The target was a cyanobacterial 2Fe-2S iron-sulfur cluster-binding protein. Its binding site lay along a helix bearing both acidic and hydrophobic side chains, flanked by a loop and the C-terminal tail.

Target sequence: MSVNIKFVLPSGETFLLSGEEGESLLQLKQSYPSELNDLECACEGSLACSTCHVIVDKIHYPMTGEISDEENDMLDLAPKVTATSRLGCQVKLTKQLEGAIFTIPSNNRNTSLSSR

Starting minibinder, 89 residues: PPSMEELINILKELKEKVLEVKAKGYDADKYISLLDRAIELAKLDEKYYIEPFEVIIQTHMFMKKLGFGSEEIYERWRRWMREFKKRLQ

Structure prediction before any mutation:
Amino acid sequence: MSVNIKFVLPSGETFLLSGEEGESLLQLKQSYPSELNDLECACEGSLACSTCHVIVDKIHYPMTGEISDEENDMLDLAPKVTATSRLGCQVKLTKQLEGAIFTIPSNNRNTSLSSR
Amino acid sequence: PPSMEELINILKELKEKVLEVKAKGYDADKYISLLDRAIELAKLDEKYYIEPFEVIIQTHMFMKKLGFGSEEIYERWRRWMREFKKRLQ
């Protein structure tokens, strides 16, 4: 079953994309690499990483599932963390997420100590 | 105050546990390489802390997935990390 969701890029550009139930936002990025270029997700799908950071709208955030301590620790390493932040590799699409809005935080890392 | 020596010790102790897992026949070379690089970065300057922290989290998740204990080391790092972050303010 497909699920329609919206991404808001750092530029302000938006994309309405379609994914399948059970797919993570990492898997969705792999299907839409040009549209979701700003969502880096440097992990290979088995590990959480801070480059998968997305901000979920307040309505759908409770529907994204539970957050582990390890995800919270990894989120603390990401810039611009909010109360509704998740790591995209940990968020799986469900019918409850139909119409959810995911905001990709600014990829500006000029003051970051990491490469890139 | 949190010392970089303690962070390096945490990384080394975690590496020791990963080496034990490798000795049991699990594929752990990726984490050994990540831990070696994390130790090098921690020795260079505390400003490179992000990668060592990521490696600790990732290695802990790997160990936990396989059913090997690293909770004590992880909790020690979390206490150290909370004090370290106060210095970044």

Nothing was tested at the bench; all structures and effects on binding were computed.

In the starting design, binder helix 3 laid F53, E54, I57 and Q58 across the target's hydrophobic L47, M74 and L77, while H60, M61 and K64 gathered around target E70. From helix 4, Y74, W77 and R78 met target D73, and K85 paired with target D76. Each mutant was made from the best design so far, and its swaps were kept only if it outperformed that design.

## Mutant 1: Y74F

Y74F was expected to reduce affinity sharply. On binder helix 4, the tyrosine had rested against target E70 and hydrogen-bonded to D73; with phenylalanine, the binder could not be placed reliably. Since the swap removed only a hydroxyl, that bond was probably an important anchor.

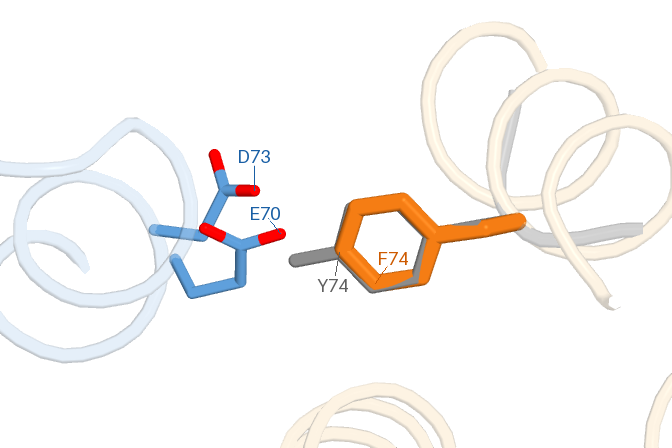
Y74F overlaid on the earlier pose, with the old side chain gray, the new one orange, and target E70 and D73 blue. These views use one predicted model apiece and draw its polar contacts as dashes; the text follows the consensus of the predictions, so the two can differ.

## Mutant 2: E54D

Predicted affinity fell with E54D. The helix 3 glutamate had hydrogen-bonded to target S50 and lain against M74 and L77, whereas the mutant's position was uncertain. Aspartate kept the charge but was a methylene shorter, which may have left too little nonpolar surface for these hydrophobic neighbors.

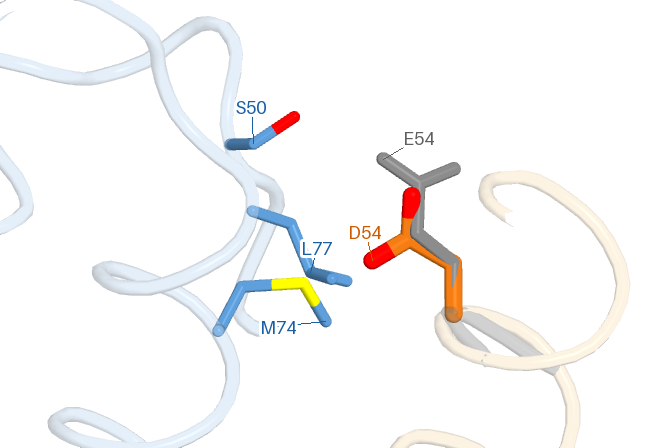
E54D overlaid on the earlier pose, with target S50, M74 and L77.

## Mutant 3: E54Q

E54Q was predicted to be harmless, though no gain. Glutamine retained the contact with target M74 but gave up S50 and L77, and the binder shifted so that its Q58 met target A48. Neither the charge at position 54 nor its hydrogen bond appeared essential.

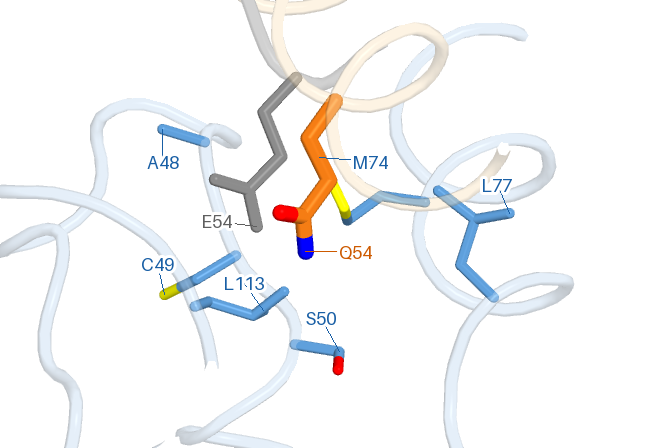
E54Q among target A48, S50, M74, L77 and L113.

## Mutant 4: Q58R+M61Q+R78Y

The modelled interface deteriorated severely with Q58R+M61Q+R78Y. Binder Q58 had touched target L47 and M74, M61 had leaned on target E70, and R78 had formed a salt bridge with target D73. No dependable binding mode remained. Losing the charge pair was a plausible cause, but the swaps were not tested separately.

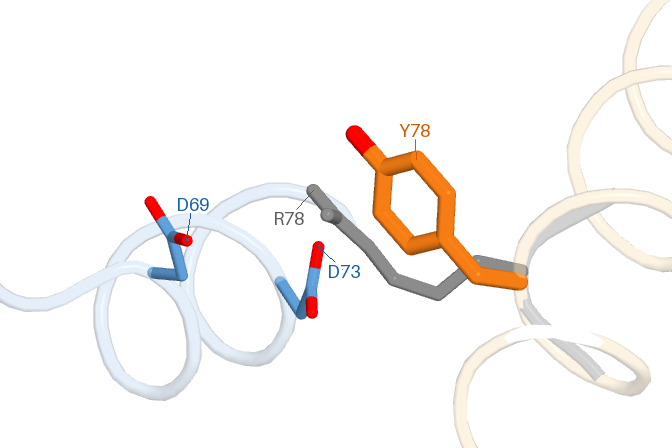
R78Y superimposed on the earlier pose, beside target D69 and D73.

## Mutant 5: Q58D

Q58D was predicted to be harmful. The helix 3 glutamine had sat against target L47 and M74, and its replacement left the binder's placement in doubt. A carboxylate is costly to strip of water, so aspartate probably suited these nonpolar surroundings less well than a neutral side chain.

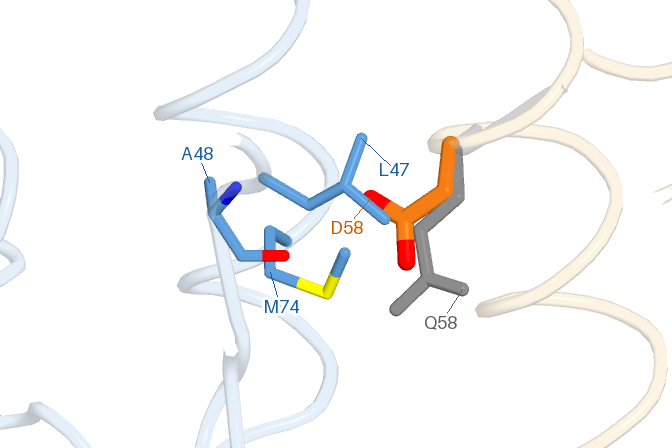
Q58D overlaid on the earlier pose, with target L47, A48 and M74.

## Mutant 6: D45N

Predicted affinity hardly changed with D45N. This binder loop position had no lasting contact with the target before or after the swap. The binder nevertheless shifted: its Q58 gained target A48, its E54 and I57 lost target S50 and E70 respectively, and its E71 approached the like-charged target E70. These changes were apparently minor or offsetting.

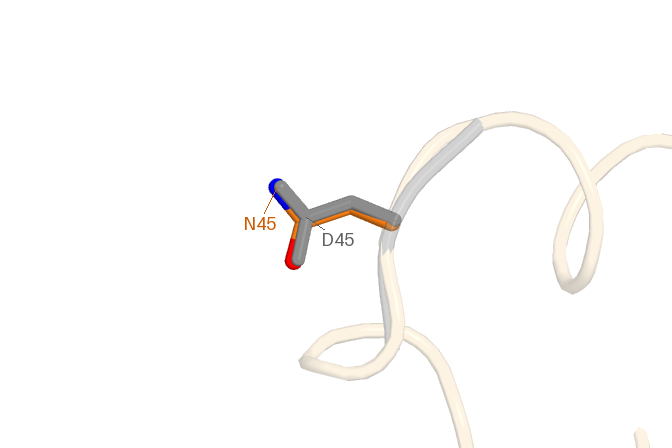
D45N with the old binder laid onto the new pose and no target residue near enough to draw.

## Mutant 7: Y31E+I57L+M61S

Together, Y31E+I57L+M61S were expected to reduce affinity. Binder positions 31 and 61 lost their respective contacts with target L47 and E70. I57 had nestled among target E70, D73 and M74, but the binder now docked differently, with L57 against target T82 and A83. Trading an aromatic ring and a methionine for polar groups may have loosened the original arrangement, although no single swap could be blamed.

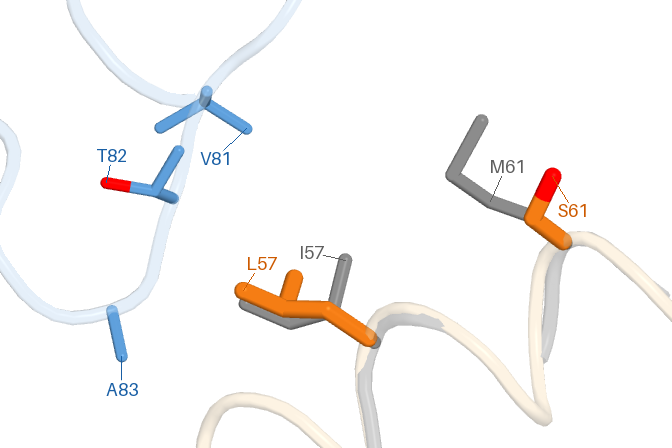
I57L+M61S near target V81, T82 and A83, with the old binder laid onto the new pose.

## Mutant 8: K30R+F53L+I57K

With K30R+F53L+I57K, predicted affinity fell steeply. Binder K30 had only grazed target L47, whereas F53 had covered target L77 and I57 had sat on the target helix. The mutant yielded no convincing complex. Lysine at 57 could in principle complement target E70 and D73, but a charge beside M74, along with a smaller residue at 53, may have spoiled the hydrophobic center.

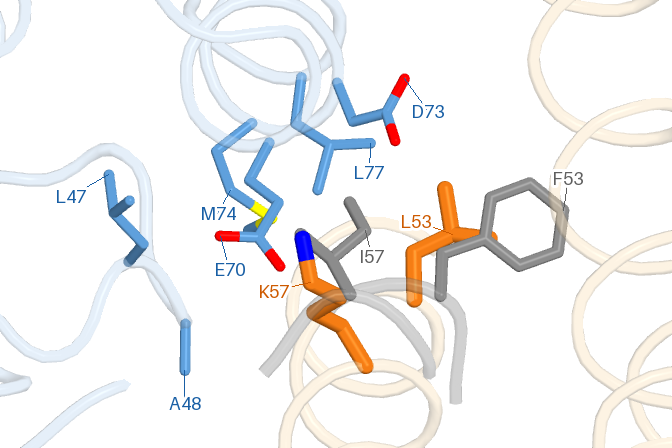
F53L+I57K with target E70, D73, M74 and L77.

## Mutant 9: Q58L+Y74R+R78M

Q58L+Y74R+R78M was predicted to be very harmful. Besides altering the residue facing target L47 and M74, it replaced both the tyrosine and the arginine that had bonded to target D73. The binder's orientation became uncertain, suggesting that a new arginine at 74 could not stand in for the original polar network.

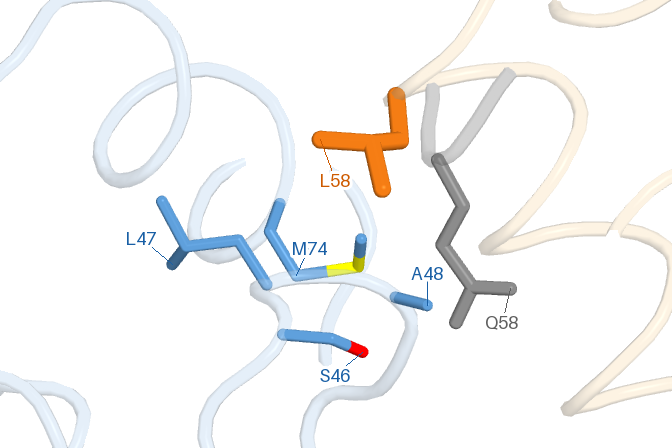
Q58L with target S46, L47, A48 and M74.

## Mutant 10: K47R+Q58L+K85F

K47R+Q58L+K85F made the modelled interface deteriorate greatly. Binder K47, in a loop, had no regular partner, while K85 had formed a salt bridge with target D76. No trustworthy placement emerged. The lost bridge might have been responsible, or leucine at 58 might have fitted poorly against target L47 and M74 despite being hydrophobic.

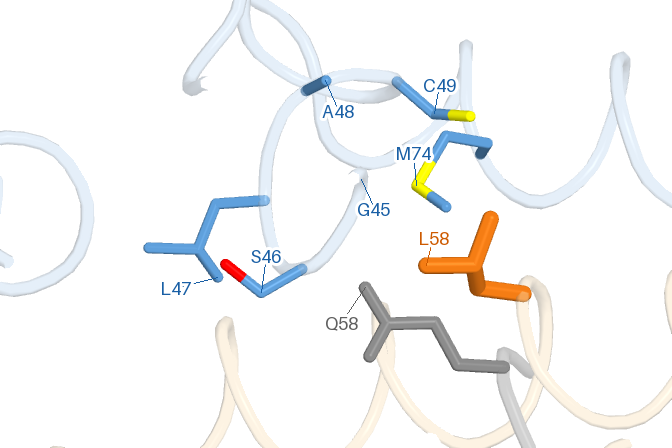
Q58L beside target residues G45 to C49 and M74.

## Mutant 11: Y74I

A large fall in predicted affinity followed Y74I. Isoleucine offered neither a ring to lay against target E70 nor a donor for D73, and the binding mode was again unresolved. Taken with Y74F, this suggested that hydrophobic bulk alone was insufficient here.

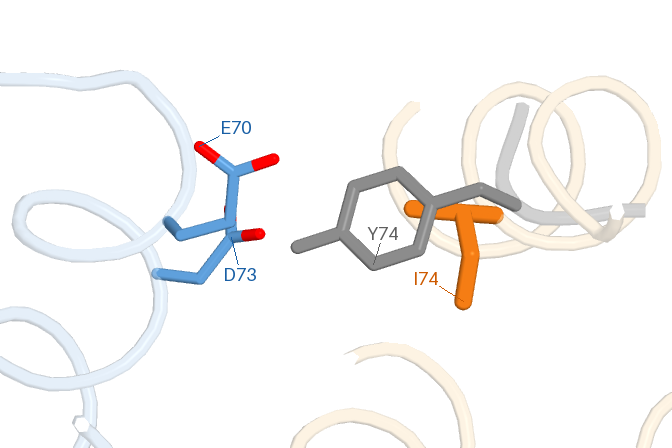
Y74I with target E70 and D73.

## Mutant 12: H60Q

H60Q was expected to enhance affinity. Like histidine, the glutamine on helix 3 lay against target E70 and hydrogen-bonded to it. Elsewhere, binder K30 gained a hydrogen bond to the backbone of target G45, although binder E71 drew near the like charge of target E70. The flexible amide may have let the binder seat more comfortably. This mutant replaced the starting sequence as the best design so far.

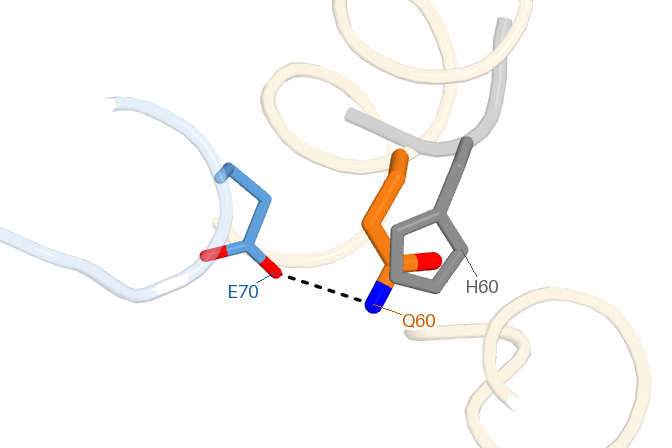
H60Q beside target E70.

## Mutant 13: R37Y

Added to the H60Q design, R37Y was predicted to be harmful. The helix 2 arginine had made no persistent contact, whereas tyrosine reached target R116. However, binder E54 lost its bond to target S50, and binder E75 came close to the acidic target D69. A new peripheral contact apparently did not repay the changes elsewhere.

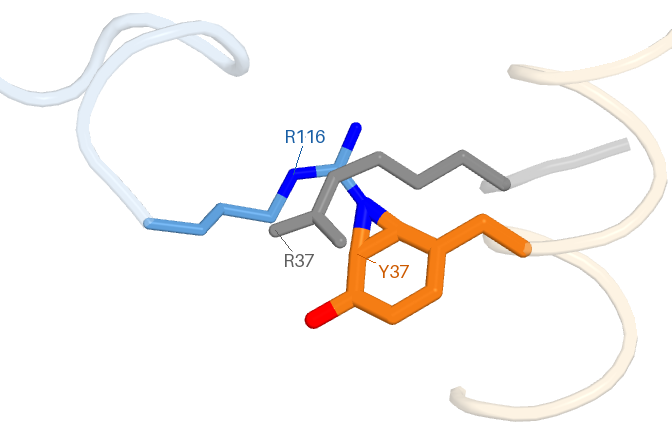
R37Y beside target R116.

## Mutant 14: K30E

Predicted affinity fell when K30E was introduced on helix 2. Lysine had touched target G45 and hydrogen-bonded to its backbone; glutamate merely brushed G45 and S46. A carboxylate cannot donate such a bond, and its charge may also have been unwelcome near target E44.

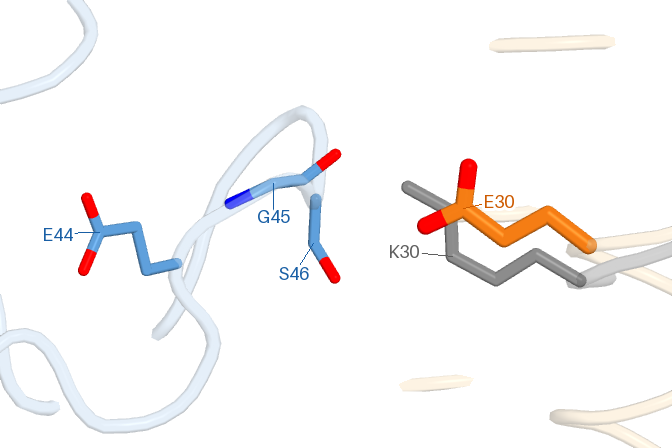
K30E with target E44, G45 and S46.

## Mutant 15: K30Y+Q58S+M61F

The modelled interface improved with K30Y+Q58S+M61F. In the best design so far, binder Q58 had contacted target S46 and M74 and bonded to the A48 backbone. The smaller serine instead bonded to the S46 backbone and rested on A48. Binder M61 had touched target L47, A48 and E70, whereas phenylalanine lay against S46, L47 and Q90.

The binder shifted, and there were apparent costs: its Y30 lacked the lysine's hold on target G45, its E54 lost the bond to target S50, and its E75 neared target D69. A small polar residue one helical turn from a broad ring may have matched the target loop better, but individual contributions remained unknown. All three swaps were carried forward with H60Q.

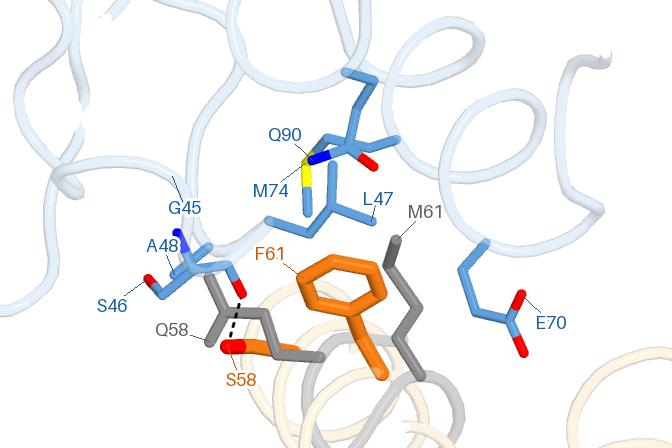
Q58S+M61F with target S46, L47, A48, E70, M74 and Q90.

## Mutant 16: I50L

I50L left predicted affinity essentially unchanged. On helix 3, isoleucine had scarcely reached target T111, while leucine settled against target L77. Rearranging the same hydrophobic bulk seemed to add little, and the swap was not kept.

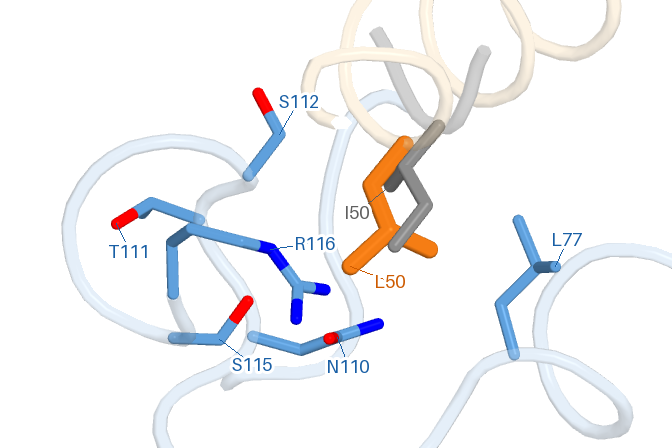
I50L with target L77 and tail residues including T111 and S112.

## Mutant 17: E54I

Predicted affinity rose greatly with E54I. By this stage, the binder's glutamate had been touching only target M74. Isoleucine kept that contact and added target A48 in the loop and T111, S112 and L113 in the tail. It probably filled a largely nonpolar hollow without the cost of burying a charge, a reading consistent with the earlier neutral glutamine and unfavorable aspartate. The swap was kept.

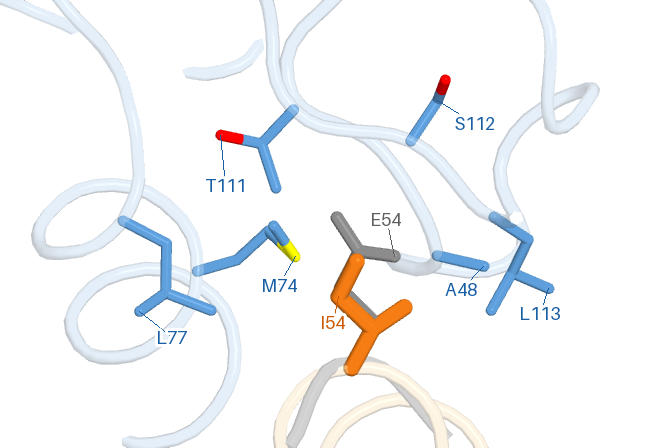
E54I among target A48, M74, L77, T111, S112 and L113.

## The final design and its lessons

The best design overall carried K30Y+E54I+Q58S+H60Q+M61F. Its interface was modelled with confidence, and its predicted affinity was far above that of the start.

Final sequence: PPSMEELINILKELKEKVLEVKAKGYDADYYISLLDRAIELAKLDEKYYIEPFIVIISTQFFMKKLGFGSEEIYERWRRWMREFKKRLQ

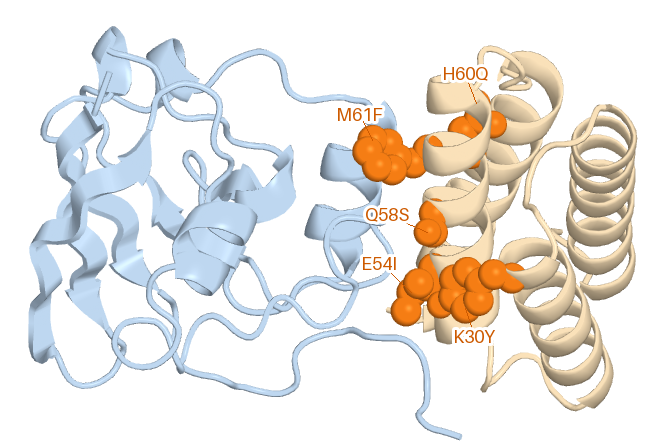
The final complex, with the target pale blue, the binder pale orange, and side chains that differ from the start as orange spheres.

The predictions favored a hydrophobic center on binder helix 3: F53 against target L77, I57 against the target helix at M74, and especially I54 where the target's helix, loop and tail met. Facing the target loop, they favored a small hydrogen-bonding residue at 58 with an aromatic at 61, though only as tested together alongside K30Y.

The target's acidic residues were best served by donors and positive charges. Binder Q60 and K64 met target E70, R78 bridged target D69 and D73, and Y74, with W77 nearby, offered its hydroxyl to target D73.

The predictions argued against removing that hydroxyl, placing aspartate at binder position 54 or 58, or putting glutamate at 30. Less certainly, because the evidence came from combined swaps, they also argued against charging position 57 or replacing R78.